Redesigning a minibinder against a bacterial alpha/beta hydrolase family protein

The target was a bacterial protein of the alpha/beta hydrolase family, possibly a single domain of a longer chain.

Target sequence: MWLAGFSFGSYISIAHARQLDAAALISVAPPVGRWPFDALALPGCPWLVVQGENDEVVDPQAVFDFVERLESKPVLIRMPDTGHFFHRRLMDLRGAVRHAIRGWLPPPREVT

The site was largely hydrophobic. It took in the target's N-terminal strand (Trp2 to Phe6), the following helix (Phe8 to Leu20), and a patch formed by Val28, Leu90, Leu93 and Val97. The structures and binding effects described here were all computed, and none was measured.

Starting binder, 70 residues: MTRAERHRRIVRLLYRRAREIAPELAPHLAAIVIDDDGRTYRASPPNDPEADAFQREVLGGEPVDPLPED

Here is the predicted structure of the unmutated complex.
Amino acid sequence: MWLAGFSFGSYISIAHARQLDAAALISVAPPVGRWPFDALALPGCPWLVVQGENDEVVDPQAVFDFVERLESKPVLIRMPDTGHFFHRRLMDLRGAVRHAIRGWLPPPREVT
Amino acid sequence: MTRAERHRRIVRLLYRRAREIAPELAPHLAAIVIDDDGRTYRASPPNDPEADAFQREVLGGEPVDPLPED
Repeated sequence: MWLAGFSFGSYISIAHARQLDAAALISVAPPVGRWPFDALALPGCPWLVVQGENDEVVDPQAVFDFVERLESKPVLIRMPDTGHFFHRRLMDLRGAVRHAIRGWLPPPREVT
Repeated sequence: MTRAERHRRIVRLLYRRAREIAPELAPHLAAIVIDDDGRTYRASPPNDPEADAFQREVLGGEPVDPLPED
């Protein structure tokens, strides 16, 4: 089971990933400056963070600094020329996520 | 309990927590569970454009079992 979240949804999914035993976590545009991300229990699984460098809602530097403080760091993708809602950048977002996770555990295969 | 039933319970939990933390944002919650066969379950009401875009474009699939309305 994987979890993914955008914006407020990323805060909620990060906050519950360990409790729910998530096998992978994807967080897009996490609002680090709005909720206490430093107080969250860290996920115990592979973790991707994607953040636009021109985000008008979430301070991108706050996200980058949060990731840098983590002892076990997620994969961080910084998207240039990209705002909070990824307008005109959704294909780029999709490509970056797919590329970053291709080496991770796939959904369990059925044994025949 | 079925896998689909378990995943629906998870998305209801996420939605309930979202309502507790920020009730004004919960209707727009864009959080999803992806099961072992690639089915997705989202913790937001249907027809939210930002959640639909996130679901479709980032994860490459359509929701199979959307979160029930409150």

The binder laid its first helix and the following loop against the target helix, paired a strand with the target's strand, and brought its second helix to the patch. Each round altered the baseline, meaning the best design so far, and was compared with it.

Round 1 combined Leu14Phe, Asp35Gly and Glu57Asp. In the binder's first helix, Leu14 had rested on target Ile12 and His16; Asp35 had no steady partner, and Glu57 touched target Leu90. Predicted binding was essentially unchanged, and the baseline stayed. Phe14 additionally reached target Leu3, Ser13 and Leu20, and Asp57 kept Leu90, but binder Ala18 and Leu29 lost target Ile12. The larger ring may have gained contact at its neighbors' expense, though the three changes could not be separated.

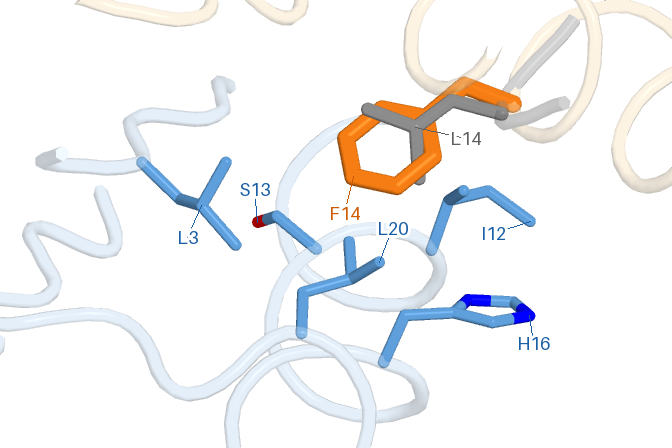
Leu14Phe near target Leu3, Ile12, His16 and Leu20, with the old side chain gray, the new one orange and target residues blue. Only one of the repeated predictions is pictured each time, with dashes for its possible hydrogen bonds; the text goes by what most predictions agree on, which may be fewer bonds.

Round 2 made Ala31Ser in the binder strand, where alanine had sat against target Gly9. The modelled interaction stayed about as strong, and alanine was kept. The serine hydrogen-bonded to the Gly9 backbone, a bond that perhaps only repaid the cost of taking a hydroxyl out of water.

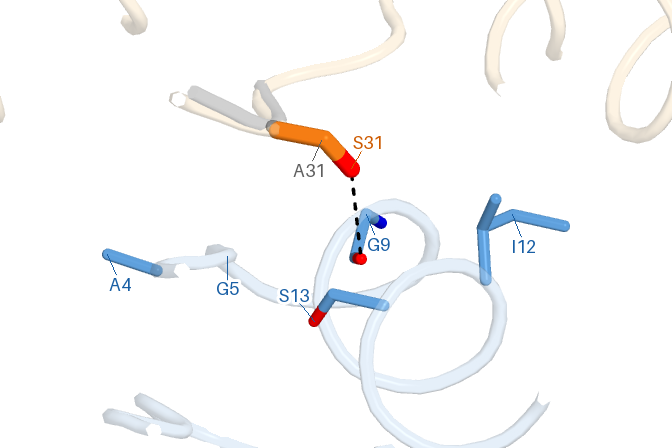
Ala31Ser with target Ala4, Gly5, Gly9, Ile12 and Ser13.

Round 3 brought together Arg17Tyr, Ala26Met and Leu59Ala. Arg17 had lain against target His16, Ala26 had grazed target Phe8, and Leu59 had grazed target Ala4 and Ile26. Predicted binding was greatly reduced, and the set was dropped. The binder could not be placed reliably, leaving no new contacts to read and no way to single out one change.

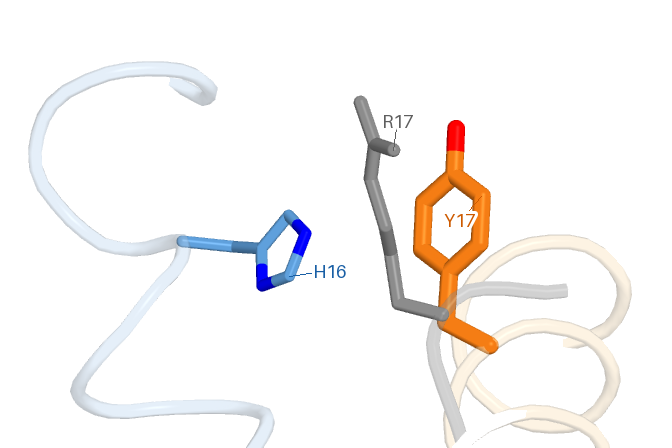
Arg17Tyr beside target His16.

Round 4 tried Arg17Val, Ala30Asn and Val58Trp. Besides the Arg17 contact with target His16, these involved Ala30, whose backbone hydrogen-bonded to target Phe6, and Val58, which met target Leu93 and Val97. The combination was computed to be unfavorable and was discarded. Its position on the target was uncertain. Tryptophan may have crowded the patch, or valine may have been too short to reach His16, but neither change was tested alone.

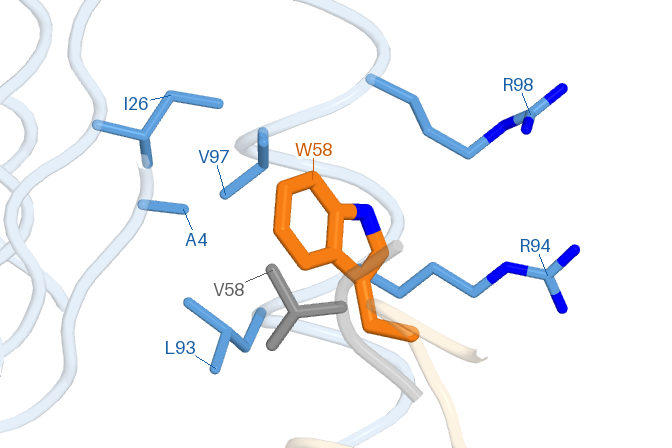
Val58Trp among target residues including Ile26, Leu93 and Val97.

Round 5 made Ala18Pro in the first helix, where the alanine methyl had nestled against target Phe8 and Ile12. This was predicted to destabilize the complex severely, so alanine stayed. No dependable binding geometry emerged. Proline lacks the amide hydrogen that a helix needs, and it probably distorted this one right at the interface.

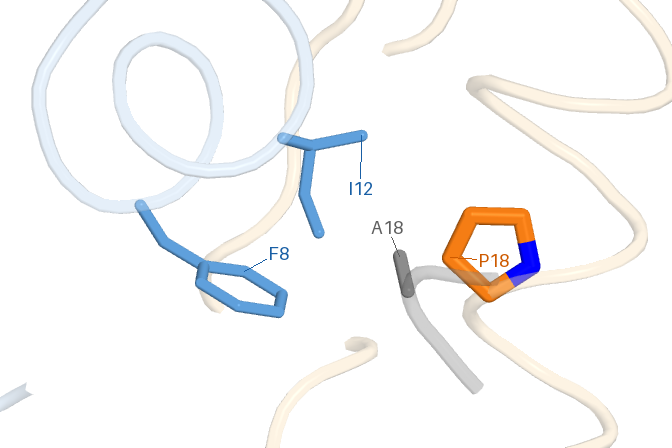
Ala18Pro, laid onto the earlier design's pose, with target Phe8 and Ile12.

In round 6, His7Tyr replaced a residue early in the first helix that had only brushed target Met1. Predicted binding was improved, and this design became the baseline. Tyr7 settled against Met1, and binder Asp36 gained a hydrogen bond to the Met1 backbone. The larger ring plausibly covered the methionine better in this setting.

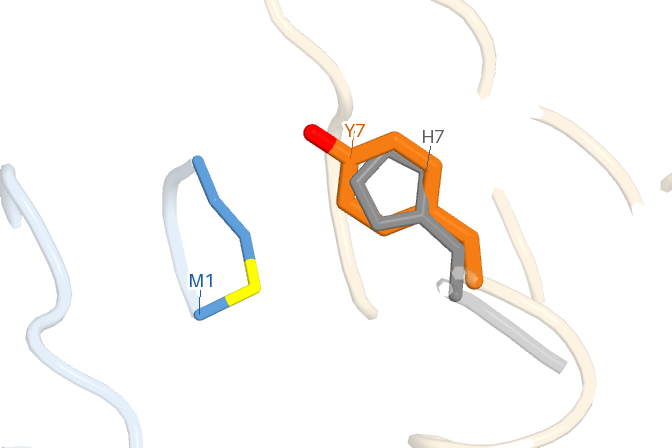
His7Tyr beside target Met1.

Round 7 made Leu14Val, shortening the side chain that contacted target Ile12 and His16. The modelled interaction got weaker, and leucine was retained. The binder's placement became unreliable. Valine has less reach than leucine or phenylalanine and suits helices less well, either of which could explain the loss.

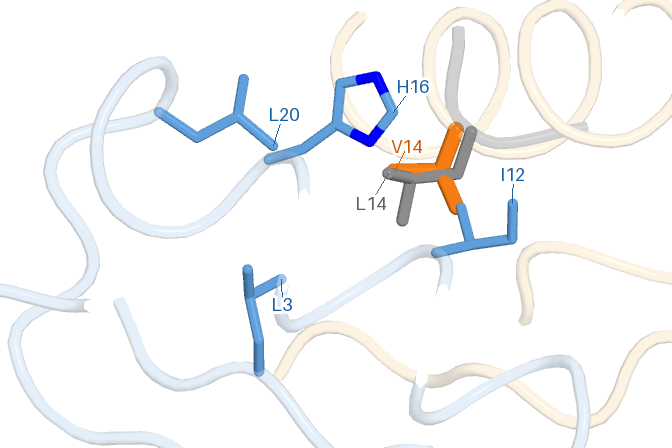
Leu14Val with target Leu3, Ile12, His16 and Leu20.

Round 8 tested Val58Ile in the second helix, where valine touched target Val97 in this baseline. Predicted binding was about the same, and the change was not kept. Ile58 made only glancing contact with target Ile26, Val28 and Val97, so the extra carbon apparently fitted without filling anything useful.

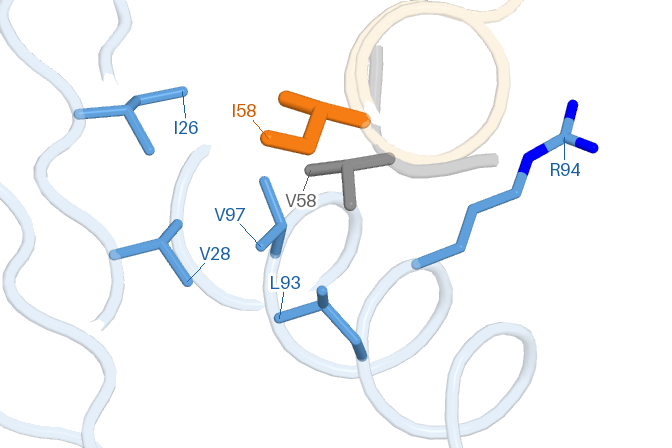
Val58Ile near target Ile26, Val28, Leu93 and Val97.

Round 9 made Ile32Tyr in the binder strand, at a residue whose backbone hydrogen-bonded to target Ala4. Predicted binding was much stronger, and the design became the baseline. Tyr32 kept that bond and also lay against Ala4. Binder Asp36 traded its bond to target Met1 for contact with Pro108, while binder Val33 and Ile34 lost their packing with target Leu3 and Trp2, respectively. Tyrosine suits strands, and a small alanine opposite leaves room for a ring, although these contacts did not fully explain so large a gain.

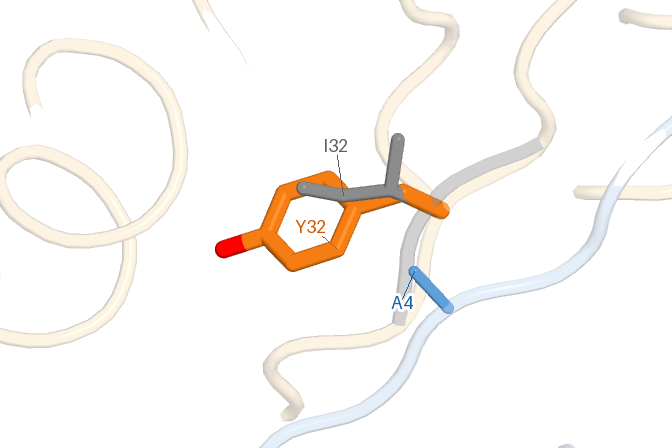
Ile32Tyr beside target Ala4.

Round 10 tried Ala30Met just before the strand, where alanine touched target Phe6 and bonded to its backbone. The change was computed to be roughly neutral and was left out. Met30 preserved both interactions, suggesting that the main chain did most of the work here.

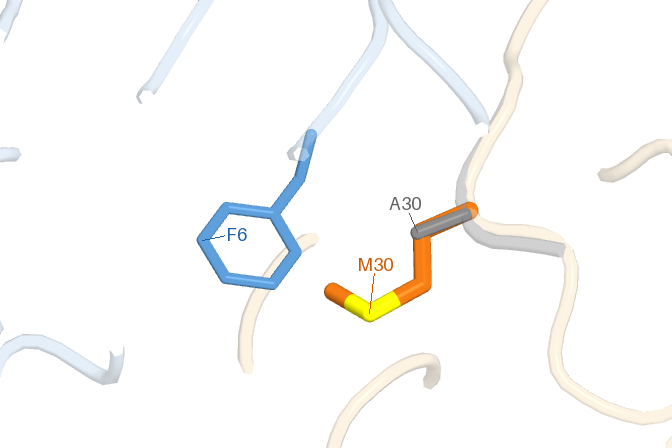
Ala30Met beside target Phe6.

Round 11 made Leu14Gly, removing the side chain that met target Ile12 and His16. Predicted binding was far weaker, so the baseline stood. There was no trustworthy arrangement of the complex to inspect. Glycine offers no hydrophobic cover and loosens helices; together with valine and phenylalanine, it suggested that this position needed roughly leucine's bulk or more.

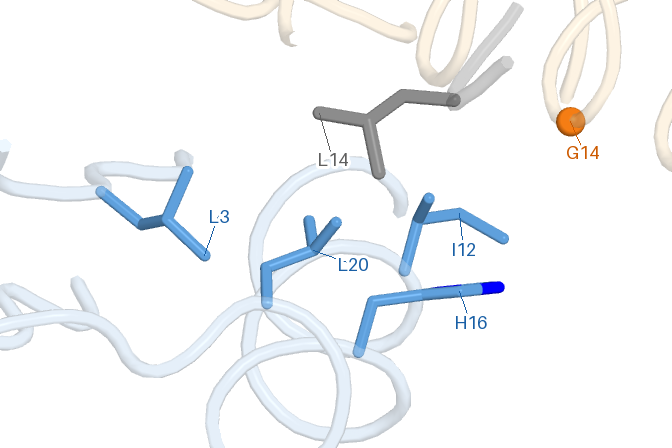
Leu14Gly, laid onto the earlier design's pose, with target Leu3, Ile12, His16 and Leu20.

In round 12, Val33Phe enlarged a strand residue that rested on target Met1. It was computed to be strongly unfavorable and was rejected. Phe33 still touched Met1, but binder Tyr7 no longer did, and binder Asp36 lost target Pro108. The new ring may have displaced the tyrosine from a space too tight for both.

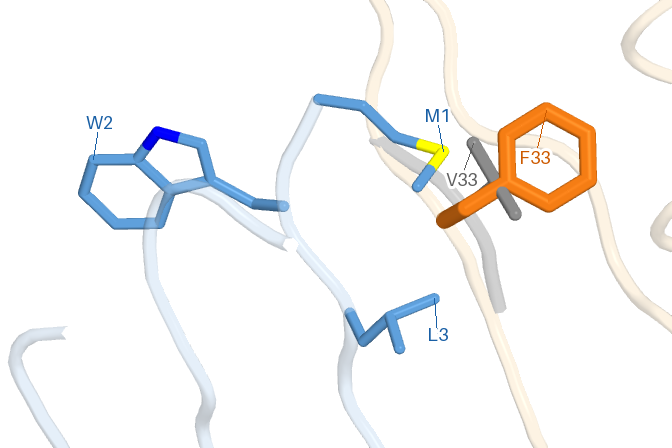
Val33Phe with target Met1, Trp2 and Leu3.

Round 13 made Phe54His in the second helix, where the phenyl ring had contacted target Phe6, Val28 and Leu93. The modelled interaction got much weaker, and phenylalanine stayed. His54 held no steady contact with the target, and binder Val58 lost target Leu93. A smaller, polar ring was probably a poor match for such a greasy surface.

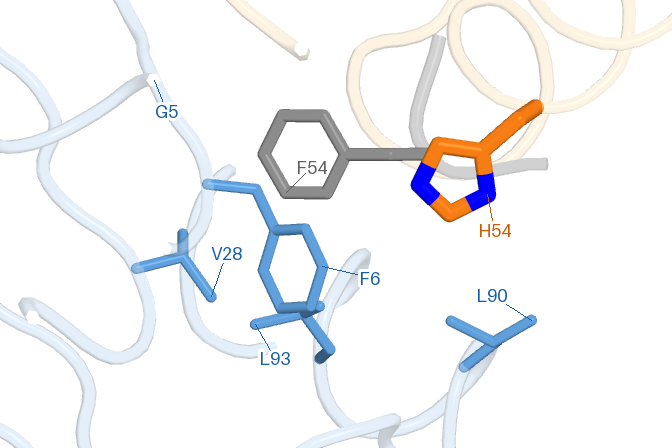
Phe54His with target Gly5, Phe6, Val28, Leu90 and Leu93.

Round 14 combined Tyr7His, Asn47Asp and Asp52Arg. Tyr7 had lain against target Met1, whereas loop residue Asn47 and second-helix residue Asp52 had no steady target partners. Together they were predicted to stabilize the complex, and all three entered the baseline. The restored His7 now sat against Met1, while Asp47 and Arg52 made no lasting target contact. The contacts did not explain the gain. The new charges may have steadied the binder's own fold, but no single change could be credited.

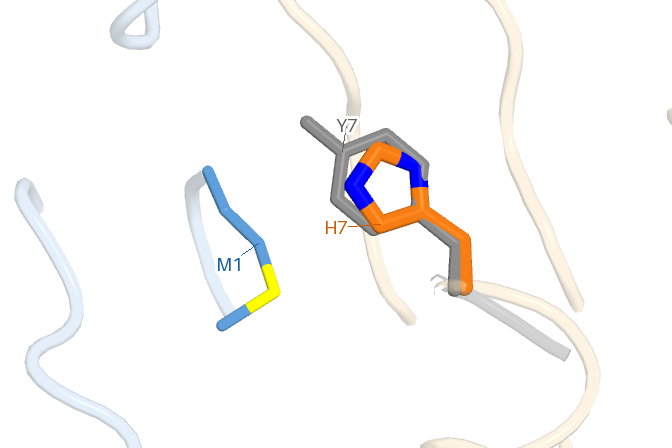
Tyr7His beside target Met1.

Round 15 tested Asp35Leu at the end of the binder strand, where aspartate had no persistent contact with the target. Predicted binding fell sharply, and the change was dropped. Leu35 found no partner either, so the interface offered no explanation. Aspartate and glycine, the latter tolerated among the round 1 changes, both suit tight turns, and leucine may have disturbed one here.

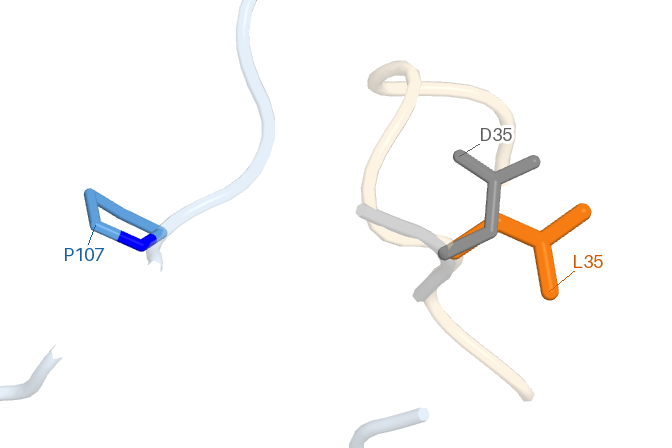
Asp35Leu near target Pro107.

Round 16 made Ala26Phe in the loop after the first helix, where alanine had just skimmed target Phe8. The change was computed to be highly unfavorable, and alanine remained. Phe26 made no steady target contact, binder Ile21 lost target Tyr11, and binder Leu29 lost target Ile12. The bulky ring likely rearranged the loop. Methionine here had also belonged to a set with much weaker predicted binding.

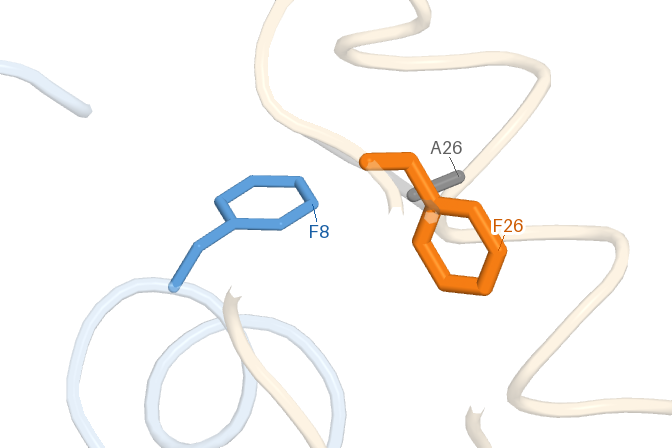
Ala26Phe near target Phe8.

Round 17 tried Phe54Leu, where the ring touched target Phe6 and Val28 in the current baseline. Predicted binding was greatly reduced, so phenylalanine was kept. Leu54 reached Phe6 but not Val28. Taken with the histidine result, this suggested that the patch needed a large nonpolar ring, with neither hydrophobicity nor ring shape sufficient alone.

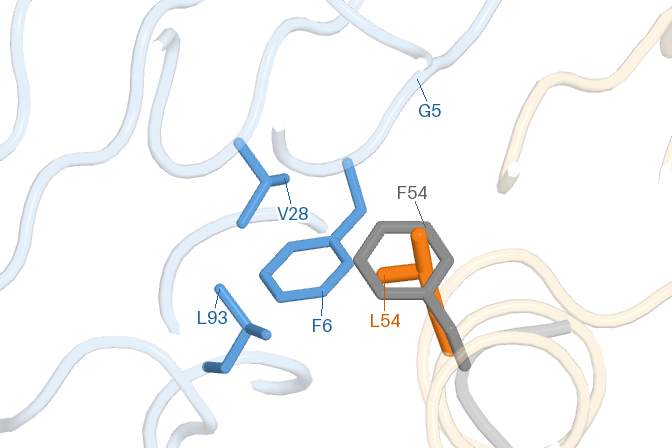
Phe54Leu with target Gly5, Phe6, Val28 and Leu93.

In round 18, Ala18Asp put a charge where the methyl had met target Phe8 and Ile12. The modelled interaction became far weaker, and the baseline held. Asp18 still touched both residues, but binder Ile10, Leu29 and Ala31 lost target Leu20, Ile12 and Gly9, respectively. Burying a carboxylate against hydrocarbon was probably costly, and aspartate, like proline, supports a helix less well than alanine.

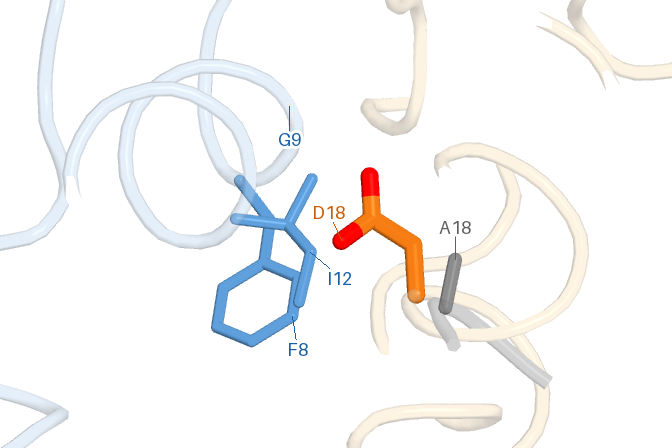
Ala18Asp with target Phe8, Gly9 and Ile12.

Round 19 made Leu25Gln in the loop after the first helix, where leucine had leaned on target Phe8 and Trp35. Predicted binding was stronger, and the design became the baseline. Gln25 kept both partners, so the contacts alone did not account for the gain. Glutamine may have laid its methylene groups against the rings while offering its amide to water.

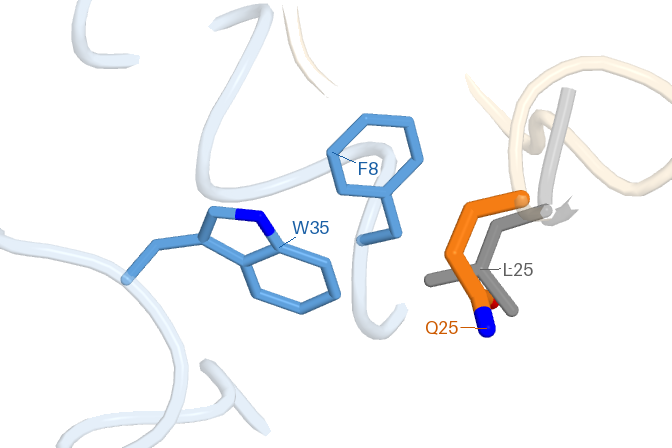
Leu25Gln with target Phe8 and Trp35.

The round 19 design was the best overall, with much stronger predicted binding than the start and a confidently modelled interface. It carried Leu25Gln, Ile32Tyr, Asn47Asp and Asp52Arg, with position 7 back at histidine.

Final binder: MTRAERHRRIVRLLYRRAREIAPEQAPHLAAYVIDDDGRTYRASPPDDPEARAFQREVLGGEPVDPLPED

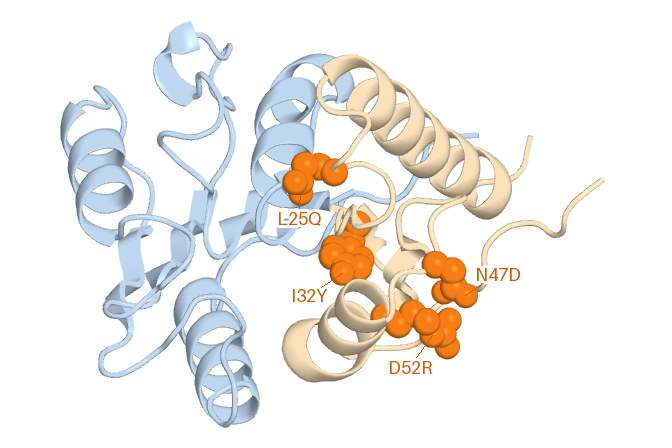
The final complex, with the target pale blue, the binder pale orange and side chains that differ from the start as orange spheres.

Against the target helix, the predictions favored a sizable hydrophobic residue such as leucine at binder position 14, covering Ile12 and His16, and a small, helix-friendly alanine at 18, facing Phe8 and Ile12. Binder Ile10, Arg17, Ile21 and Leu29 completed this face, though none was varied alone. Glutamine was preferred to leucine at 25, beside target Phe8 and Trp35, and either histidine or tyrosine at 7 could meet target Met1.

Along the target strand, the favored designs kept backbone hydrogen bonds from binder positions 30, 32 and 34 to Phe6, Ala4 and Trp2, with tyrosine at 32 and a compact valine at 33. On the hydrophobic patch they had phenylalanine at 54, spanning target Phe6 and Val28, and valine at 58, where isoleucine did about as well.

The predictions argued against shrinking position 14, placing proline or aspartate at 18, adding a bulky ring at 26 or 33, putting leucine at 35, and trading Phe54 for a smaller or more polar side chain. They favored side chains matched to the available space and the binder's local backbone over simply adding hydrophobic bulk.